Shaping a minibinder for a Streptomyces Tudor domain-containing protein

The target is a Tudor domain-containing protein from Streptomyces, or possibly one domain of it.

Target sequence: MSLEPRSRWRPALAGGVAMLAGLVAGCSGATGNGTPAADRSSGQVSHWVDGATVESVAKTLHVRLPAAATEAKAAHWEGLQDDGLIMAFVLPTDEVDTFVAQLKPEQPLSLREQPLTRNTNPSTPFSHLGLPEPDLLARVREGQVCAPCEDNLNWLKVAVAQVDDRTSRVYLRGVD

Starting minibinder sequence: DPEAERRLRERFEAAYARLQRLLAEGRGSPGRRARAARMGRYHRDEYERHGKPTEAQLAGLLALVDE

Modelled complex:
């Protein structure tokens, strides 16, 4: 069996794409003691909310977690002006379309073949949940659910990436 | 269709410029202006992420202008 014709492909670029999977670990880790004293004294300090649950985040996003969902994770960022909410879970791939229909997205989801390269460093990264950032994944079905949404949710986006032959991970990000 | 895409791009850019002018005029409360600025930036960032706007993003931007 012959090997692939390597000279017609640029494997360095392909290798660069592989580095994007799960590597957005550059989110700031520890918060230093530098000059944040003014932020503490303001009484409004941005932070990840202790006690946020999958249930509480799903309620804020107006999303009903499917019964078949597994590995559900969620977090709530309390910002100075808006809150950020992220959530992810795994579904059998054949149940994804039913879940997406519940969201009533304004347009059908689109398949994005390649990782994005611009504006891929959100303030609410999925690395906080130990997950890769969906913008940096290849072959992602994604779309805007609403912007604005009802009930004071400013926007909600969804992304779906296949995990294996039979399962996919759903990523949700919203700002209220 | 390249012509439809061009028209959508032009409408988006015009709506965004309109929103920026309204924000500079200082209409509405500070909270409403801050939210409108963030929502406008969201739509522009989505345009930049994808290299083109969508009808949904234009509609969202126009709704901000109408506020």
């Amino acid at each position: 069996m012959s090997l692939e014709p390597r000279s017609r492909w640029r494997p360095a670029l392909a290798g660069g794409v592989a580095m994007l999977a799960g590597l957005v670990a550059g989110c700031s880790g520890a918060t230093g003691n530098g000059t944040p004293a003014a932020d503490r004294s303001s009484g409004q300090v941005s932070h990840w909310v202790d006690g946020a649950t999958v249930e509480s985040v799903a309620k804020t996003l107006h999303v009903r977690l499917p019964a078949a969902a597994t590995e559900a994770k969620a977090a709530h960022w309390e910002g100075l002006q808006d809150d950020g909410l992220i959530m992810a879970f795994v579904l059998p791939t054949d149940e994804v379309d039913t879940f997406v229909a519940q969201l009533k997205p304004e347009q059908p989801l689109s398949l994005r073949e390649q990782p994005l390269t611009r504006n891929t460093n959100p303030s609410t990264p999925f690395s906080h949940l130990g997950l890769p950032e969906p913008d940096l994944l290849a072959r992602v079905r994604e779309g805007q659910v609403c912007a604005p949404c009802e009930d004071n949710l400013n926007w909600l986006k969804v992304a779906v990436a296949q995990v294996d032959d039979r399962t996919s991970r759903v990523y949700l990000r919203g700002v209220d | 269709d390249p012509e439809a895409e061009r028209r959508l791009r032009e409408r988006f850019e015009a709506a965004y410029a309109r929103l920026q002018r309204l924000l500079a005029e200082g209409r509405g409360s500070p909270g409403r202006r801050a939210r409108a600025a963030r929502m406008g930036r969201y739509h522009r960032d989505e345009y930049e992420r994808h290299g083109k706007p969508t009808e949904a993003q234009l509609a969202g931007l126009l709704a901000l202008v109408d506020e």

All structures and effects on binding here are a model's predictions, presumably reasonable but not measured.

The starting design is the first reference, the best design so far against which a step is judged. What happens on changing its glutamate 46 to tryptophan? This glutamate, on binder helix 2, lies against the target's Lys157 and forms a salt bridge with it.

Prediction: The substitution is expected to reduce affinity and is dropped. The model cannot place the binder reliably, probably because a bulky, neutral ring cannot replace the charge pairing.

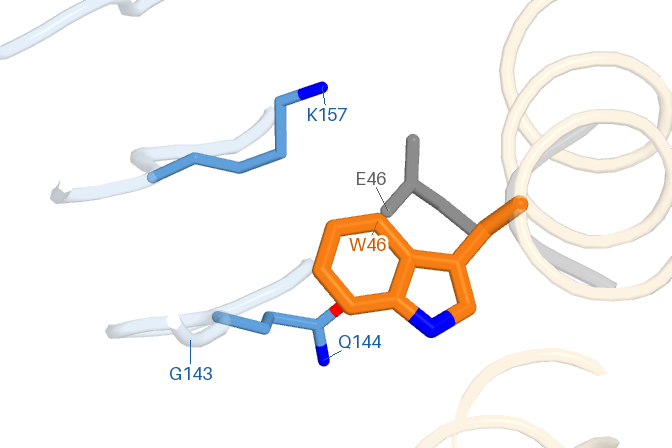
Glutamate 46 to tryptophan, overlaid on the reference pose, with the old side chain gray, the new one orange, and target Gly143, Gln144 and Lys157 blue. Dashes in these pictures mark polar contacts in a single prediction; a bond that most other predictions lack is treated as absent in the text.

What about arginine 49 to histidine, a turn further along helix 2? The arginine touches the target's Leu116 and Asn119 and forms salt bridges with Asp135 and Glu142, while sitting near the like charge of Lys157.

Prediction: The modelled interface deteriorates, so Arg49 stays. No dependable binding position emerges. Histidine is shorter and mostly uncharged, and presumably cannot maintain the salt bridges.

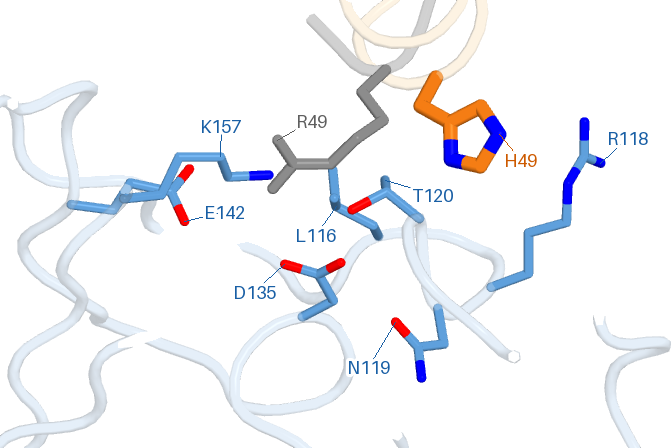
Arginine 49 to histidine, near target Leu116, Asn119, Asp135 and Glu142.

How does the binder respond to changing tyrosine 42 to phenylalanine? This helix 2 residue rests against the target's Gln144, Ala147, Trp155 and Lys157, and hydrogen bonds to Gln144.

Prediction: Expected affinity is about the same, and the reference is unchanged. Phenylalanine keeps the same neighbours but loses the hydrogen bond, suggesting that the ring does most of the work in this design.

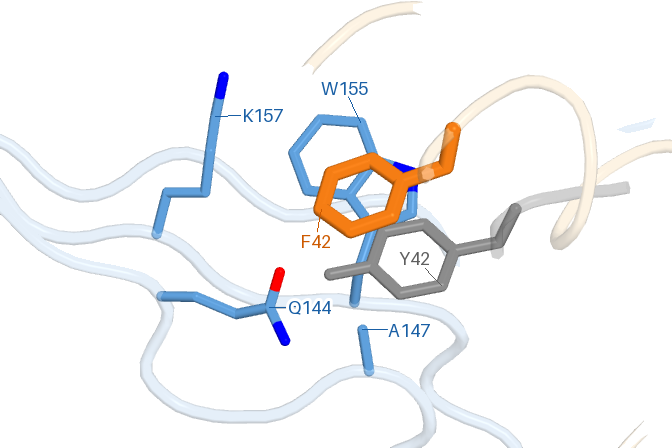
Tyrosine 42 to phenylalanine, among target Gln144, Ala147, Trp155 and Lys157.

Binder His50, also on helix 2, only grazes the target's Glu142. What follows from changing histidine 50 to tyrosine?

Prediction: This step is predicted to improve binding, and the variant becomes the reference. Tyr50 lies against the target's Leu116 and Glu142 and hydrogen bonds to the glutamate. The longer side chain seems to close a gap, offering a ring to the leucine and a hydroxyl to the acid.

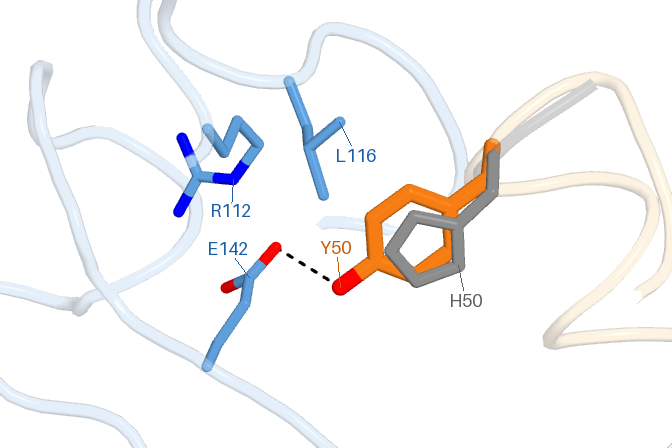
Histidine 50 to tyrosine, with target Arg112, Leu116 and Glu142.

With Tyr50 in place, what comes of changing the adjacent arginine 49 to tyrosine? The arginine now touches the target's Asn119 and pairs with Asp135, still close to Lys157.

Prediction: By the model, the variant is much less likely to bind, and it is discarded. Its placement is uncertain. A plausible cause is that tyrosine offers Asp135 no positive charge.

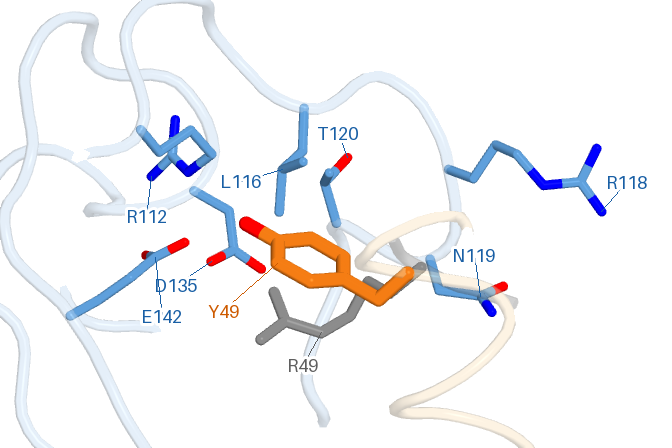
Arginine 49 to tyrosine, overlaid on the reference pose near target Leu116, Asn119 and Asp135.

How does tyrosine 42 to phenylalanine fare in the binder that carries Tyr50? Tyr42 still contacts the target's Gln144, Ala147, Trp155 and Lys157, with its hydrogen bond to Gln144.

Prediction: Here the substitution is expected to reduce affinity, so Tyr42 remains. Again the packing survives and the hydrogen bond goes. The hydroxyl may therefore have some value, though the contacts do not explain why its loss matters only now.

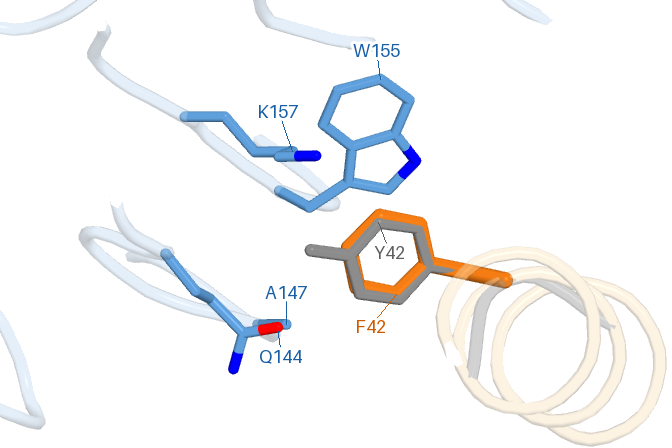
Tyrosine 42 to phenylalanine, with the reference binder overlaid on the new pose beside target Gln144, Ala147, Trp155 and Lys157.

What if arginine 49 to methionine is combined with alanine 56 to valine? Binder Arg49 meets the target's Asn119 and Asp135, while Ala56, on helix 3, just brushes the target's Glu106, Gln107 and Gln144.

Prediction: The pair is predicted to impair binding severely, and neither substitution is kept. The model finds no trustworthy arrangement. Methionine is long but neutral, so the lost salt bridge is a suspect, although the valine's share cannot be separated.

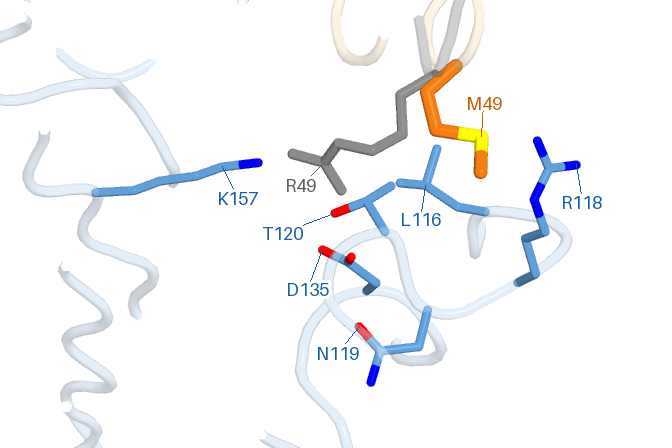
Arginine 49 to methionine, near target Leu116, Asn119, Asp135 and Lys157.

And arginine 49 to glutamine, alone? This puts a polar amide where the binder touches the target's Asn119 and pairs with Asp135.

Prediction: The modelled interface deteriorates sharply, and the reference stands. The binder's position is again unresolved. Every replacement tried here lacks arginine's full charge and reach, which suggests that hydrogen bonding ability alone is not enough.

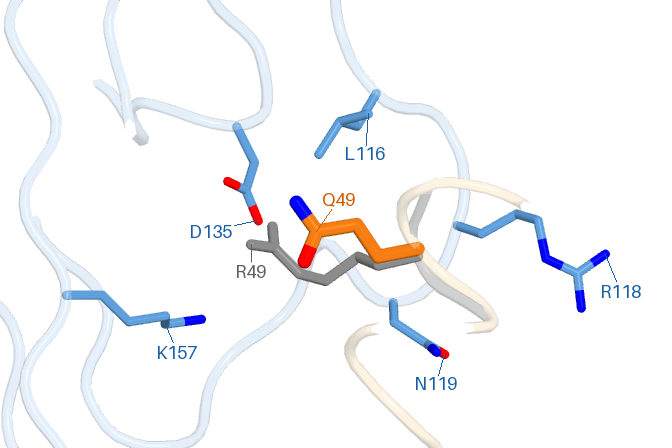
Arginine 49 to glutamine, overlaid on the reference pose near target Asn119, Asp135 and Lys157.

Binder Glu46 still forms its salt bridge with the target's Lys157. What is the effect of changing glutamate 46 to arginine?

Prediction: This is expected to reduce affinity greatly and is not adopted. There is no reliable complex to inspect, but reversing the charge probably turns attraction to the lysine into repulsion.

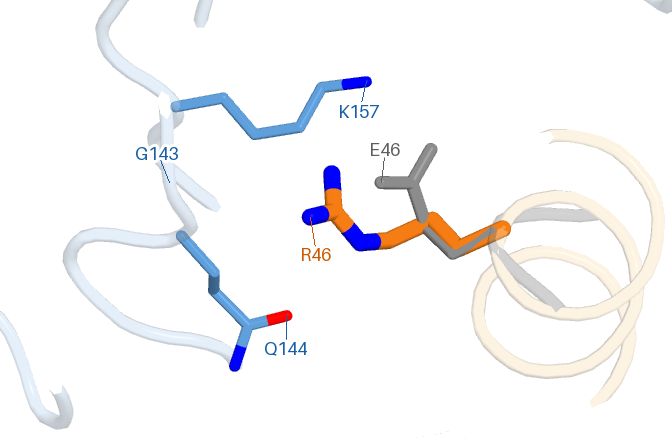
Glutamate 46 to arginine, overlaid on the reference pose beside target Gly143, Gln144 and Lys157.

What of glutamate 46 to aspartate, which shortens the binder's acidic partner for target Lys157 by one carbon?

Prediction: Binding becomes far less likely, by the model, and Glu46 is retained. The variant cannot be positioned with any certainty. Charge alone appears insufficient, and glutamate's length may be needed to reach the lysine and lie along it.

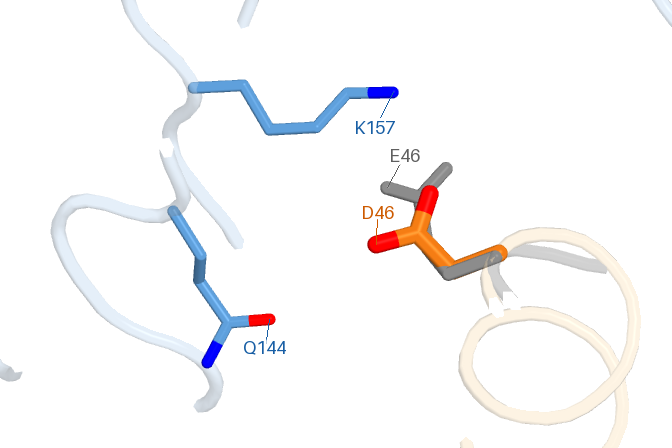
Glutamate 46 to aspartate, overlaid on the reference pose beside target Gln144 and Lys157.

Earlier in helix 2, binder Arg35 hydrogen bonds to the target's Asn154, and binder Arg38 rests against the target's Asp82 in a salt bridge. What happens with arginine 35 to glutamate plus arginine 38 to methionine?

Prediction: Together they are predicted to impair binding greatly, and both are dropped. The model settles on no convincing placement. Removing positive charges and adding an acid may suit the region around Asp82 poorly, but neither substitution can be blamed alone.

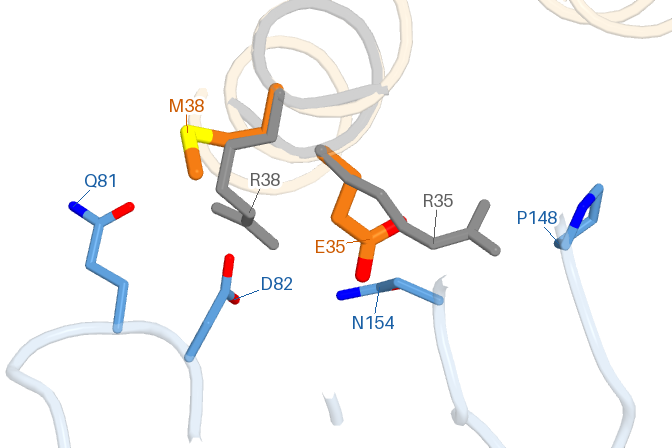
Arginine 35 to glutamate and arginine 38 to methionine, overlaid on the reference pose near target Gln81, Asp82, Pro148 and Asn154.

How do tyrosine 42 to arginine and glutamate 48 to tyrosine act together? Binder Tyr42 sits among the target's Gln144, Ala147, Trp155 and Lys157, whereas Glu48, on the same helix, makes only glancing contact with the target's Arg118 and Asn119.

Prediction: The modelled interface deteriorates badly, leaving the reference as it is. The binding geometry is uncertain. Trading an aromatic ring for a positive charge beside Lys157 could be responsible, though the new tyrosine may contribute.

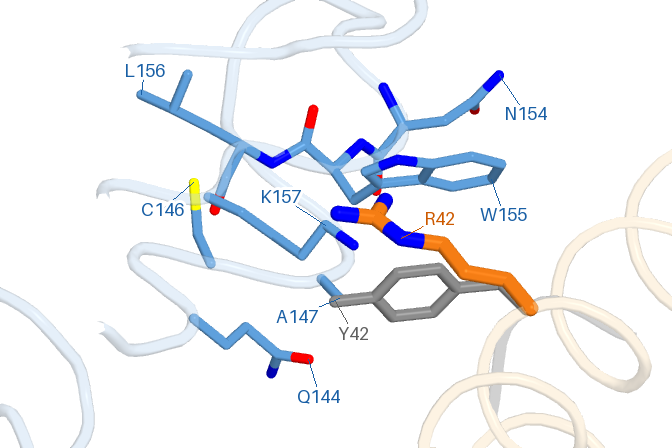
Tyrosine 42 to arginine, overlaid on the reference pose among target Gln144, Ala147, Trp155 and Lys157.

Binder Met39, on helix 2, leans against the target's Ala147 and Asn154. What does changing methionine 39 to valine do?

Prediction: The substitution is expected to enhance affinity and joins Tyr50 in the reference. Valine keeps those contacts and adds the target's Pro148. Elsewhere, binder Arg35 gains hydrogen bonds to the target backbone at Cys149 and Leu153, as does binder His43 at Ala147. A compact side chain may let the helix settle closer to this loop.

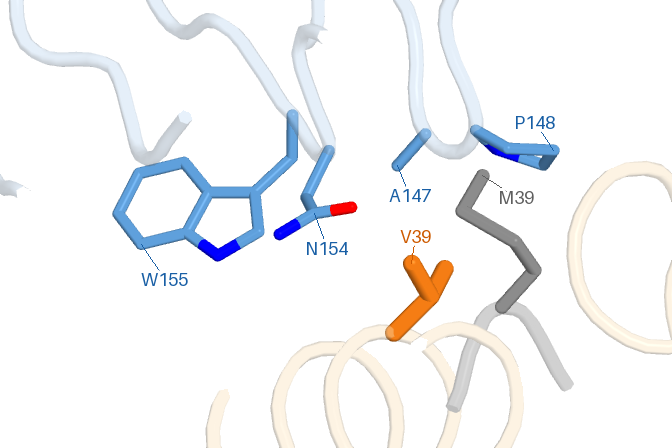
Methionine 39 to valine, with target Ala147, Pro148, Asn154 and Trp155.

Binder Arg44, on helix 2, has no consistent contact with the target. What results from changing arginine 44 to tyrosine?

Prediction: The model rates this variant less likely to bind, so Arg44 stays. The tyrosine finds no lasting partner either, and the contacts do not explain the result.

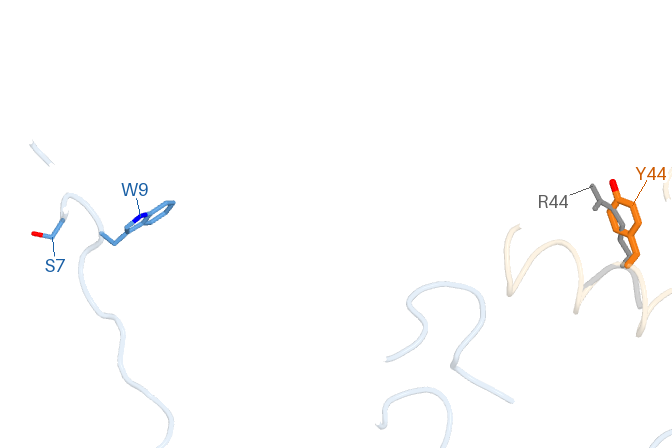
Arginine 44 to tyrosine, with target Ser7 and Trp9.

What happens when arginine 38 to serine accompanies histidine 43 to tyrosine on helix 2? Binder Arg38 pairs with the target's Asp82, and binder His43 touches the target's Ala147 and hydrogen bonds to its backbone.

Prediction: The pair is predicted to improve binding, and both enter the reference. Ser38 hydrogen bonds to the target's Asp82 and Asn154. Tyr43 keeps the Ala147 interactions and also lies against the target's Gln144, hydrogen bonding to it. Binder Arg41 takes up a salt bridge with Asp82, and the backbone of binder Asp45 gains a hydrogen bond to target Asn119. In exchange, binder Arg49 loses its packing against Asn119, and Tyr50 loses a hydrogen bond to target Lys157. The new polar network seems to outweigh these losses, but neither substitution can be credited alone.

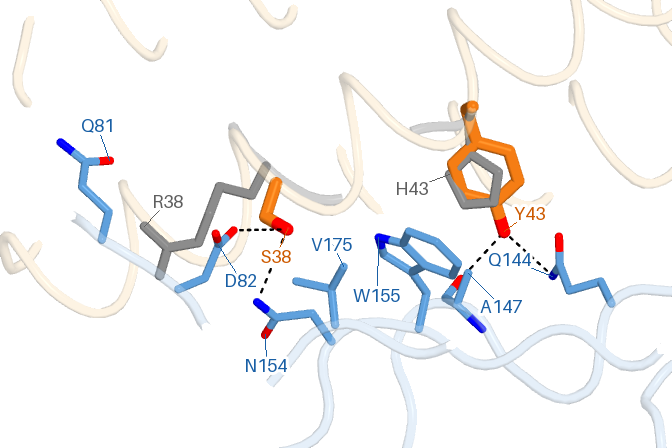
Arginine 38 to serine and histidine 43 to tyrosine, with target Asp82, Gln144, Ala147 and Asn154.

This reference is the best design overall, carrying arginine 38 to serine, methionine 39 to valine, histidine 43 to tyrosine and histidine 50 to tyrosine. By the model, it is far more likely to bind than the starting design, and its interface is predicted with confidence.

Final sequence: DPEAERRLRERFEAAYARLQRLLAEGRGSPGRRARAASVGRYYRDEYERYGKPTEAQLAGLLALVDE

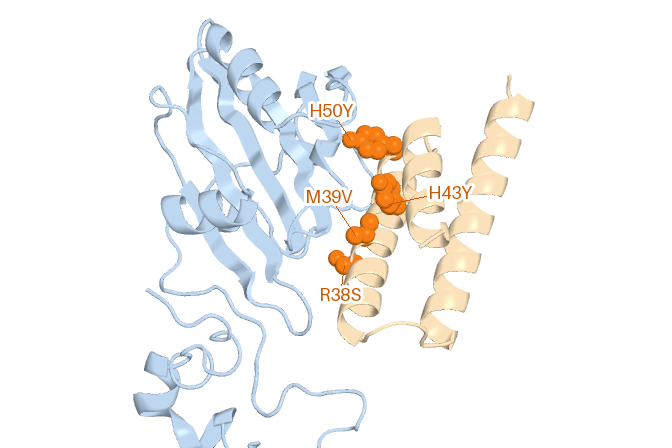
The whole final complex, with the target pale blue, the binder pale orange and side chains that differ from the start as orange spheres.

Against this target, the predictions favor an interface carried by binder helix 2. They favor long charged side chains, with Glu46 facing target Lys157 and Arg49 facing target Asp135. They also favor tyrosines that both pack and hydrogen bond, at 42 beside target Gln144 and Trp155 and at 50 beside target Leu116 and Glu142. The target loop from Ala147 to Leu153 appears to suit a compact hydrophobic residue at binder position 39, with Arg35 reaching the loop's backbone. Binder Ser38 and Tyr43 are favored as a pair, with Arg41 supplying the charge for target Asp82.

The predictions argue against shortening, neutralizing or reversing the binder's acid at 46, putting a neutral residue at 49, removing the hydroxyl at 42 once Tyr50 is present, or placing tyrosine at 44. Glu35 with Met38, and Arg42 with Tyr48, are also disfavored, though only tested as pairs.